User: The target is thioredoxin-dependent peroxiredoxin.

Target sequence: MGSSPQLGSTAPDFTLPGGALDGDTFERRDYTLSAARGRAVVLAFYPGDNTAVCTKQLCSYSSGMETFEGLDAQVWGISPQDVDSHESFARTHNLRMPLLADTGRELARTFGVAAPGIGVRRAVFLIDAEGVLRWKHVALLGATFQSLDTLAGHLSGIQTP

Starting minibinder: SEEEEILRAEVAEFVRYVRAVARKYRGMGNSPEAQEALRFAFKLVRELGEKGASPETLRKLTELAERAKRIVFFGQ

Structure prediction before any mutation:
Amino acid sequence: MGSSPQLGSTAPDFTLPGGALDGDTFERRDYTLSAARGRAVVLAFYPGDNTAVCTKQLCSYSSGMETFEGLDAQVWGISPQDVDSHESFARTHNLRMPLLADTGRELARTFGVAAPGIGVRRAVFLIDAEGVLRWKHVALLGATFQSLDTLAGHLSGIQTP
Amino acid sequence: SEEEEILRAEVAEFVRYVRAVARKYRGMGNSPEAQEALRFAFKLVRELGEKGASPETLRKLTELAERAKRIVFFGQ
């Protein structure tokens, strides 16, 4: 069971398969954190597709994507379910952010958010345009999530004047 | 308050987690997986203290985690 990355350090790099709904097409590709330099990235770890809290969280972020775009940021949802499950989840709820498949939970362990025996802790990591971890929140397990307004506030605080 | 509601929900979630650990690993104290799950349970109790759980709540949650540990190691 790993520890969470330190604030102020470069976030661990990774590549995961995923996809994002664009119009009627779920566009599948690999997502590499280091390829996203130049924009802030919110990594949103969540326990599972199609559960009530995860649905509420990601619907909130998807409805607020203009807010993230206005802060020159993007949100990547990450959970252990495979890309096919993510496509179904996205289509059912019209989720527009990338959903990445951490099927072995290796990334969750690297970020210190794996929950032994049962899954993944709900967590958000705000990574700036240079790849530096600027803020994080790890829920106890999965009962609560960080609001869009909270994320927007932290993203505003890490931007250069 | 919202903070109290969140804490209450997280305490309830912890109780469910610990009970699930005890059920899954009953009598399996030599399993590295069981030992890791127990260590994680005690880490969560500490985190609940940092999140503002009362001393009375922490005592009860610690007793629950200790009971789970006994179930894992001794089947009771």

Reply: All structures and effects described here come from structure prediction, with no binding measurements behind them.

User: What does F40I do to the starting binder?

Reply: Predicted affinity decreases sharply. Phe40, on helix 2, lies against the target's Met1, Ala115, Pro116, Arg121 and Leu141. With isoleucine the binder shifts, and residue 40 meets target Gly117 and Ile118 instead. Binder Glu2 picks up hydrogen bonds, but Tyr17 loses its hold on target Pro116 and Ile118. The broad aromatic ring probably bridges these loops in a way a smaller, branched side chain cannot.

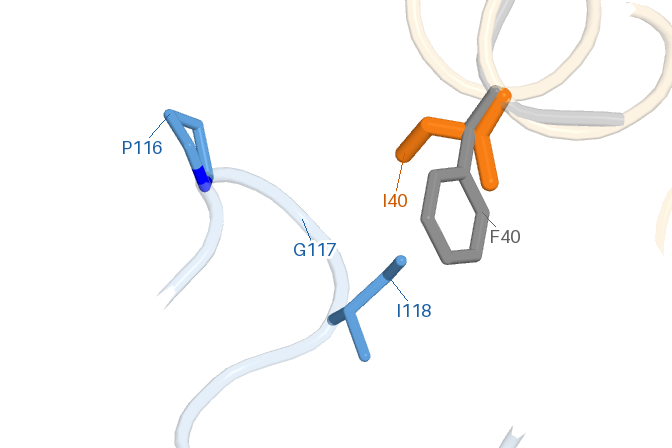
F40I with the old binder laid onto the new pose, showing the old side chain in gray, the new in orange, and target Pro116, Gly117 and Ile118 in blue. Here and below, any dashes link polar atoms that lie close in one sampled model; the text follows the consensus of the predictions, so the two can differ.

User: What about K43D with K51M?

Reply: The pair is predicted to destabilize the complex severely. On the parent's helix 2, Lys43 sits near the target's positive Arg121, and Lys51 grazes Leu140. Aspartate might seem a better neighbor for arginine, but the variant cannot be placed reliably on the target, so contacts offer no explanation.

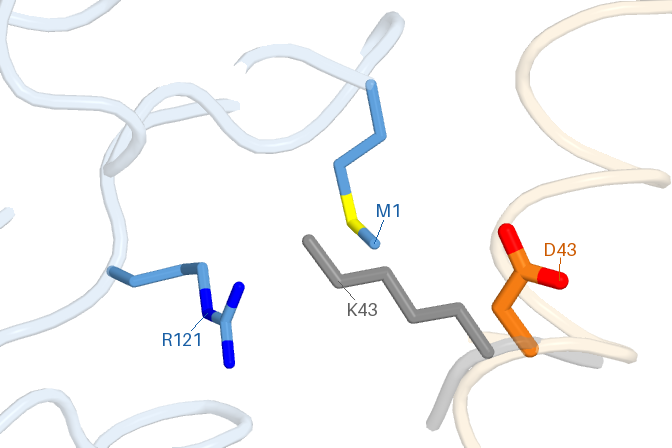
K43D beside target Met1 and Arg121.

User: And E36M with L44V?

Reply: This variant is expected to be a much weaker binder. In the parent, Glu36 hydrogen-bonds to the backbone of target Met1 and touches Pro116, while Leu44, also on helix 2, rests on target Leu140 and Leu141. Valine may be too short to reach those leucines, but the variant's docking is uncertain and neither mutation is isolated.

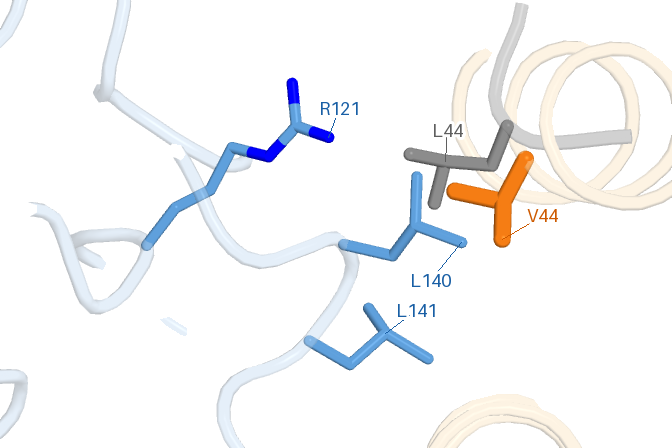
L44V near target Arg121, Leu140 and Leu141.

User: How does R8Y with L58I fare?

Reply: Predicted affinity is essentially unchanged. Position 8 on helix 1 and position 58 on helix 3 make no consistent contact with the target before or after, which probably explains the tolerance. The starting design remains the parent.

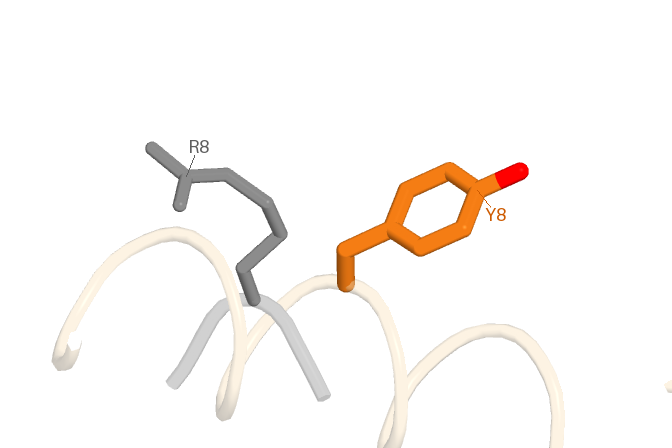
R8Y, with no target residue close enough to draw.

User: What happens with E10F?

Reply: Predicted affinity decreases steeply. Glu10, on helix 1, leans on target Leu140 and hydrogen-bonds to its backbone. Phenylalanine cannot form that bond, a plausible cause, although no dependable binding geometry emerges for the variant.

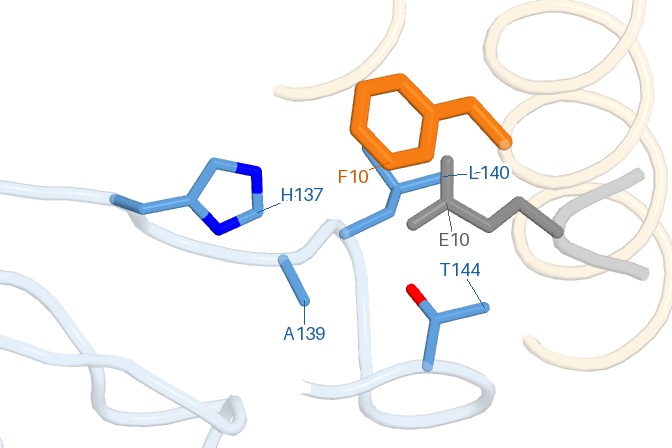
E10F near target His137, Ala139, Leu140 and Thr144.

User: What about Y25N with K51H?

Reply: Together they are predicted to destabilize the complex. Tyr25, on helix 1, brushes target Gly117, whereas asparagine makes no lasting contact. His51 only skims target Leu140, as lysine does. Binder Lys24 also loses its hydrogen bond to the Gly117 backbone, but these small differences leave the cause unclear.

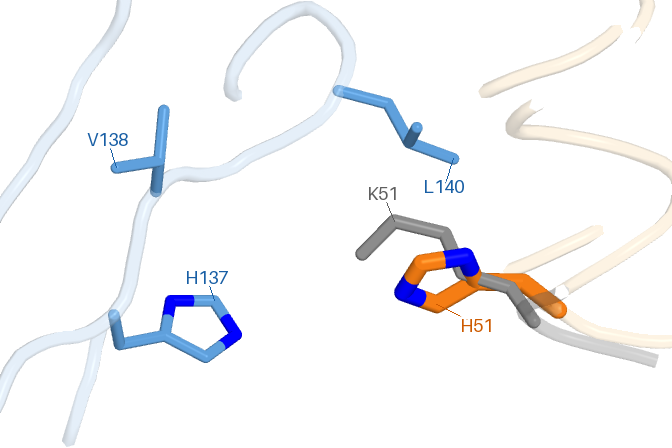
K51H near target His137, Val138 and Leu140.

User: And V21L with A37M?

Reply: Predicted affinity increases, and this variant becomes the parent. Ala37, on helix 2, hardly reaches target Pro116, while methionine settles against both Pro116 and Gly117. Residue 21, on helix 1, has no persistent target contact in either form. Added nonpolar coverage of the loop may help, though the mutations are not separated. Binder Lys24 loses its bond to Gly117 here too, so that bond appears dispensable.

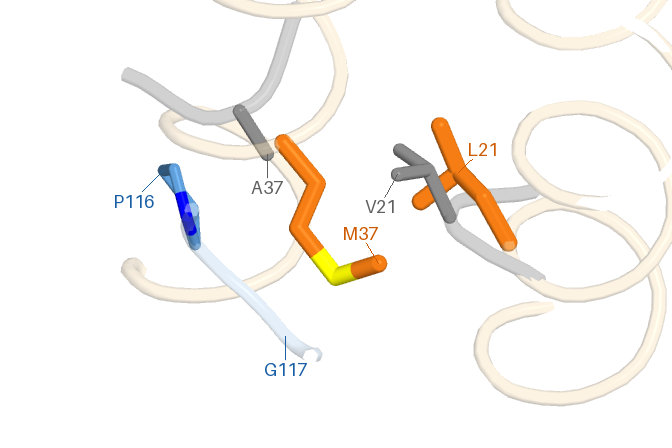
A37M and V21L with target Pro116 and Gly117.

User: What do M37S and K43W do to this parent?

Reply: They are predicted to destabilize the complex greatly. Ser37 trades methionine's packing for a hydrogen bond to the backbone of target Pro116, and Trp43 contacts target Met1 and Leu140. Binder Lys24 and Tyr25 gain contacts around Gly117, but the binder loses Glu10's bond to Leu140, Phe40's contact with Leu141 and Glu47's salt bridge to Arg121. The new contacts seem a poor exchange for these central ones.

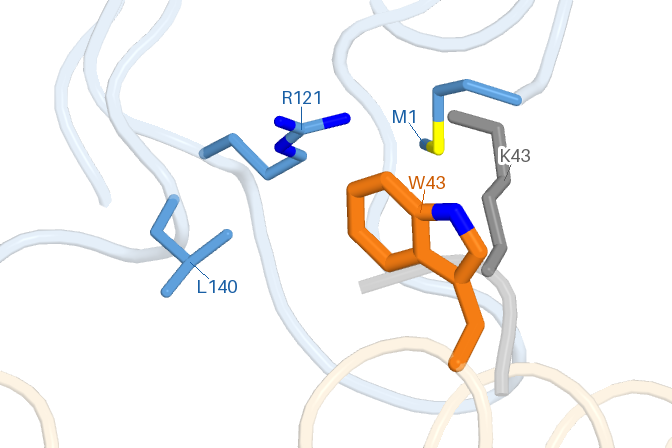
K43W with target Met1, Arg121 and Leu140.

User: How about E47D?

Reply: Predicted affinity stays about level, and the parent is retained. Aspartate at this helix 2 position preserves the salt bridge to target Arg121, suggesting that the charge matters more than the side chain's length.

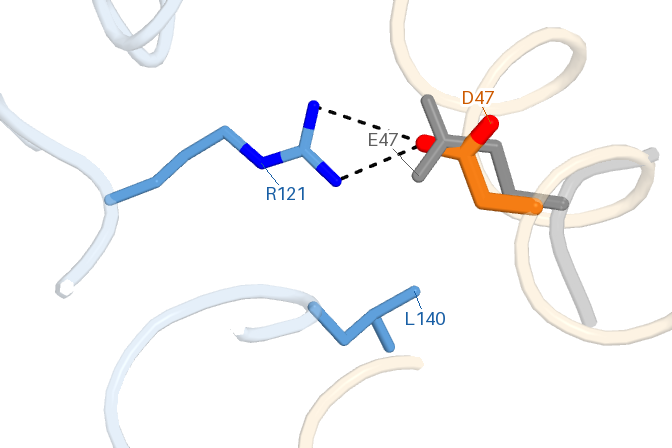
E47D beside target Arg121 and Leu140.

User: What if E10F is combined with Y17W?

Reply: A far weaker binder is expected. Phe10 lies against target Ala139 and Leu140, and Trp17, also on helix 1, keeps tyrosine's contacts with target Ile118 and Leu141. However, the hydrogen bonds to the Leu140 and Pro116 backbones disappear, and binder Phe40 loses touch with Arg121 and Leu141. Since E10F is damaging alone, the share due to Y17W is unknown.

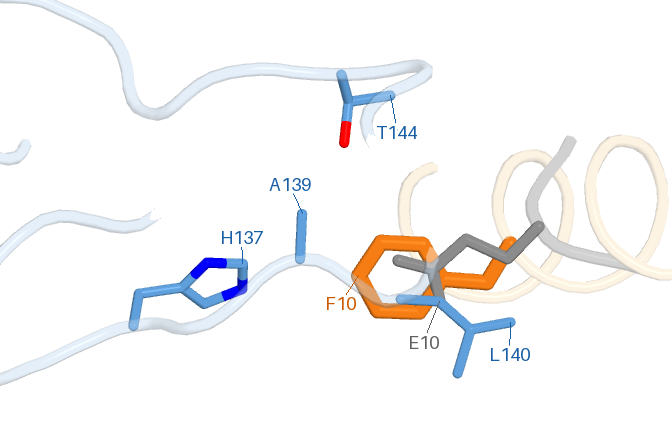
E10F with target His137, Ala139, Leu140 and Thr144.

User: And E13L with Y17T?

Reply: Predicted affinity decreases. Glu13, on helix 1, hydrogen-bonds to the backbone of target Leu141, Gly142 and Ala143; leucine retains only the packing. Thr17 still touches Leu141 but no longer reaches target Pro116 or Ile118. Binder Glu10 switches from Leu140 to the backbone that Glu13 vacates, which suggests this loop favors a carboxylate partner.

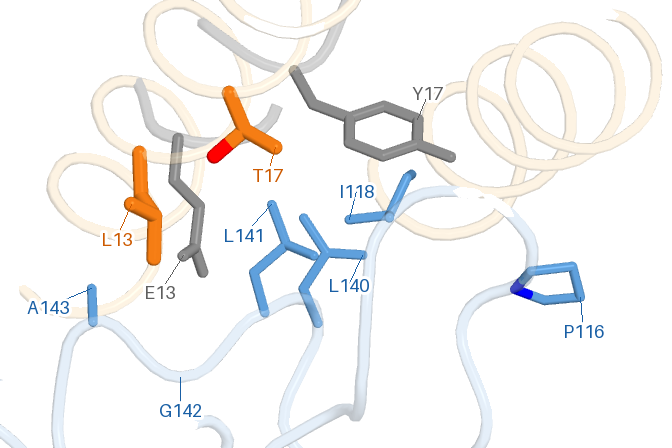
E13L and Y17T with target Pro116, Ile118 and Leu140 through Ala143.

User: What does K51R do?

Reply: It is predicted to stabilize the complex and is carried forward. Lys51 only grazes target Val138 and Leu140, whereas arginine hydrogen-bonds to the Val138 backbone and lies against Leu140. Its longer reach and hydrogen-donating guanidinium group apparently outweigh the cost of approaching the target's positive Arg121.

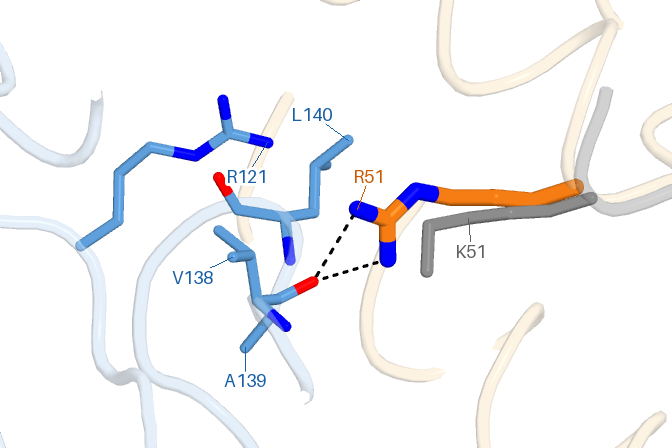
K51R with target Arg121, Val138, Ala139 and Leu140.

User: How does L44F fare?

Reply: There is a large decrease in predicted affinity. Leu44 contacts both target Leu140 and Leu141, while phenylalanine keeps only Leu141. Over on helix 1, binder Glu13 loses its backbone hydrogen bonds. The ring is probably too bulky here and disturbs how the target loop sits against both helices.

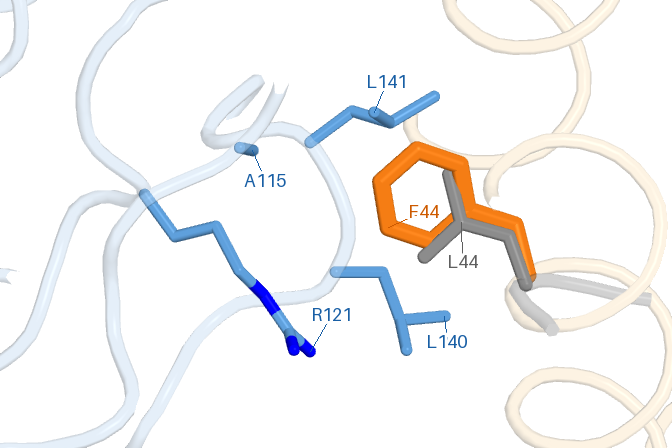
L44F with target Ala115, Arg121, Leu140 and Leu141.

User: What about E13W with K43Q?

Reply: The variant is expected to bind much more weakly. Trp13 spreads over target Val53, Leu141, Gly142 and Ala143 without glutamate's hydrogen bonds. Binder Glu10 gains bonds to that loop, while Phe40 loses Leu141. Gln43 removes a positive charge near target Arg121, yet any benefit is hidden. Losing Glu13's carboxylate is a likely cause, though it is not isolated.

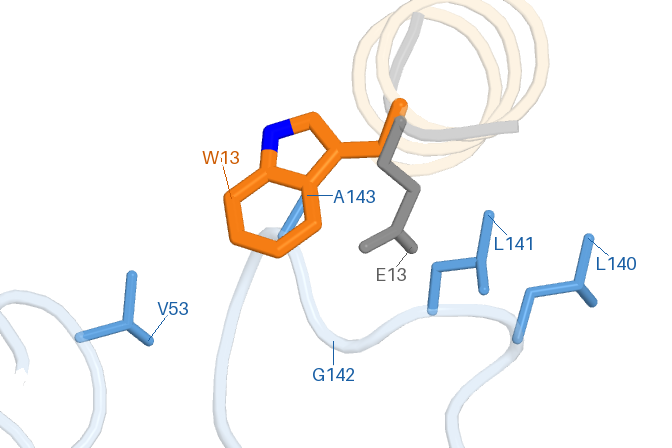
E13W with target Val53 and Leu140 through Ala143.

User: And A9I with M37F?

Reply: This is expected to be a stronger binder, and it becomes the parent. Ile9, on helix 1, lightly touches target Thr144 as well as the Ala143 that alanine brushes. Phe37 only skims target Pro116, making less contact than methionine. The gains lie elsewhere: binder Phe14 now meets Leu140, and binder Tyr17 and Leu21 press on Pro116, although Glu13 gives up its bond to Leu141. The pair may act indirectly, by adjusting how helix 1 sits.

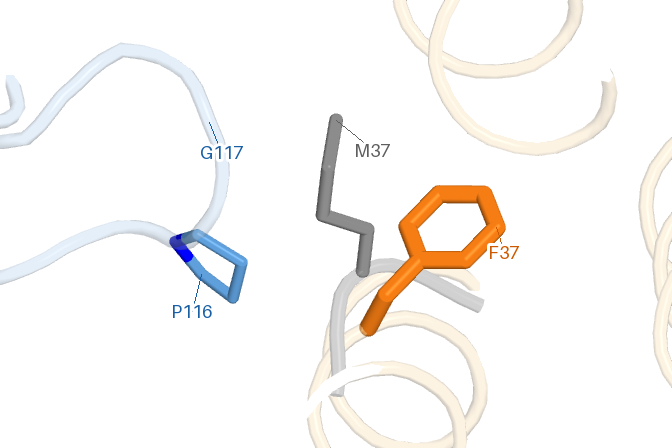
M37F near target Pro116 and Gly117.

User: What happens with F14V?

Reply: It is predicted to destabilize the complex substantially. Valine at this helix 1 position still touches target Leu140, but binder Glu10 loses its hydrogen bond to that residue's backbone. The larger ring may keep the helix and loop aligned for that bond.

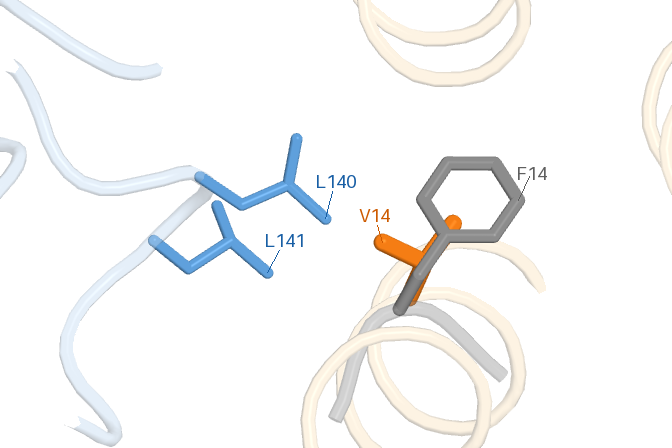
F14V beside target Leu140 and Leu141.

User: How about E36V with E47D?

Reply: Predicted affinity hardly moves, so the parent stays. Val36 makes only glancing contact with target Met1 and Pro116, where glutamate rests against both, and Asp47 again keeps the salt bridge to target Arg121. Close packing at position 36 seems to contribute little in this parent.

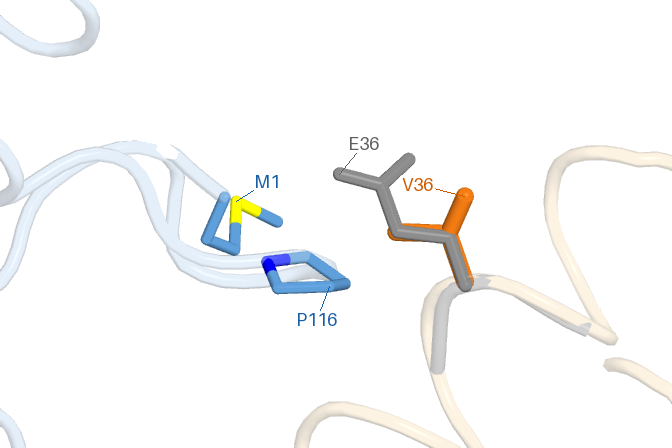
E36V near target Met1 and Pro116.

User: And I9A with L21V?

Reply: Restoring these starting residues decreases predicted affinity. Ala9 no longer brushes target Thr144, and Val21 keeps target Gly117 but loses Pro116. The binder also loses Glu10's hydrogen bond and Phe14's contact with Leu140, along with Phe40's contact with Met1. One or both larger side chains probably support the wider interface.

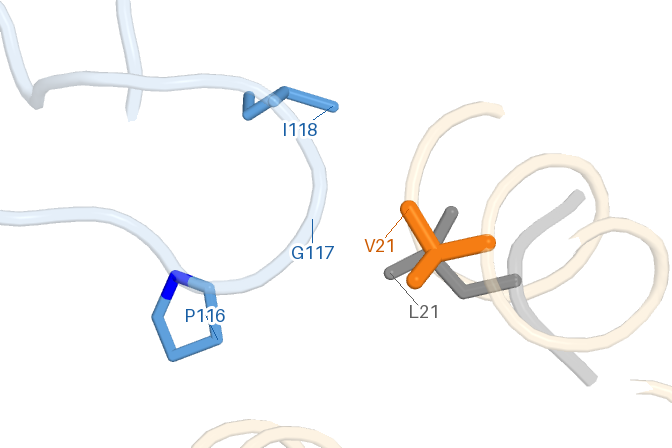
L21V with target Pro116, Gly117 and Ile118.

User: Which design is best overall?

Reply: The best carries A9I, V21L, A37F and K51R relative to the start. Its predicted affinity is far higher, and its interface is modelled with confidence.

Final sequence: SEEEEILRIEVAEFVRYVRALARKYRGMGNSPEAQEFLRFAFKLVRELGERGASPETLRKLTELAERAKRIVFFGQ

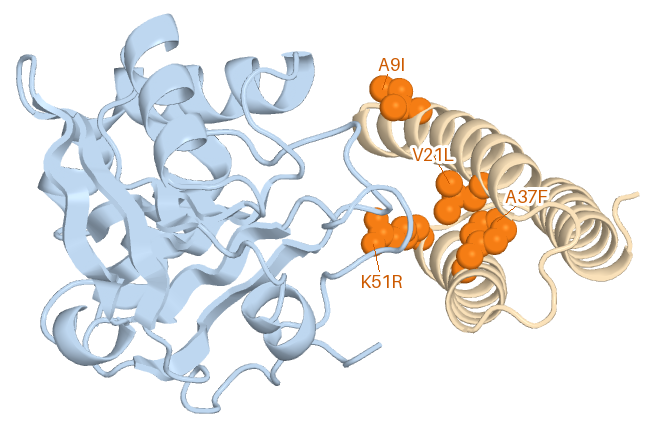
The whole final complex, with the target pale blue, the binder pale orange and side chains that differ from the start as orange spheres.

User: What does this target want from a binder?

Reply: The predictions favor closely fitted nonpolar side chains against two target loops, one around Pro116 and the other around Leu140 and Leu141. On the binder, that means aromatic rings at Phe14 and Phe40 and leucine at position 44, with Leu48 also covering Leu140. Larger hydrophobic residues at 9, 21 and 37 are favored, though only paired mutations support this.

Around that core, the predictions favor hydrogen bonds to the target's exposed backbone: binder Glu10 to Leu140, Glu13 to Gly142 and Ala143, Tyr17 to Pro116, and Arg51 to Val138. Either acidic residue at binder position 47 pairs with target Arg121, and positions 8, 36 and 58 appear to tolerate some change.

They disfavor shrinking binder Phe14 or Phe40, putting a ring at 44, and trading Glu10 or Glu13 for hydrophobic bulk. Replacing Lys43 also calls for caution: despite its positive neighbor on the target, every variant that changes it, always alongside another mutation, is predicted to bind far more weakly.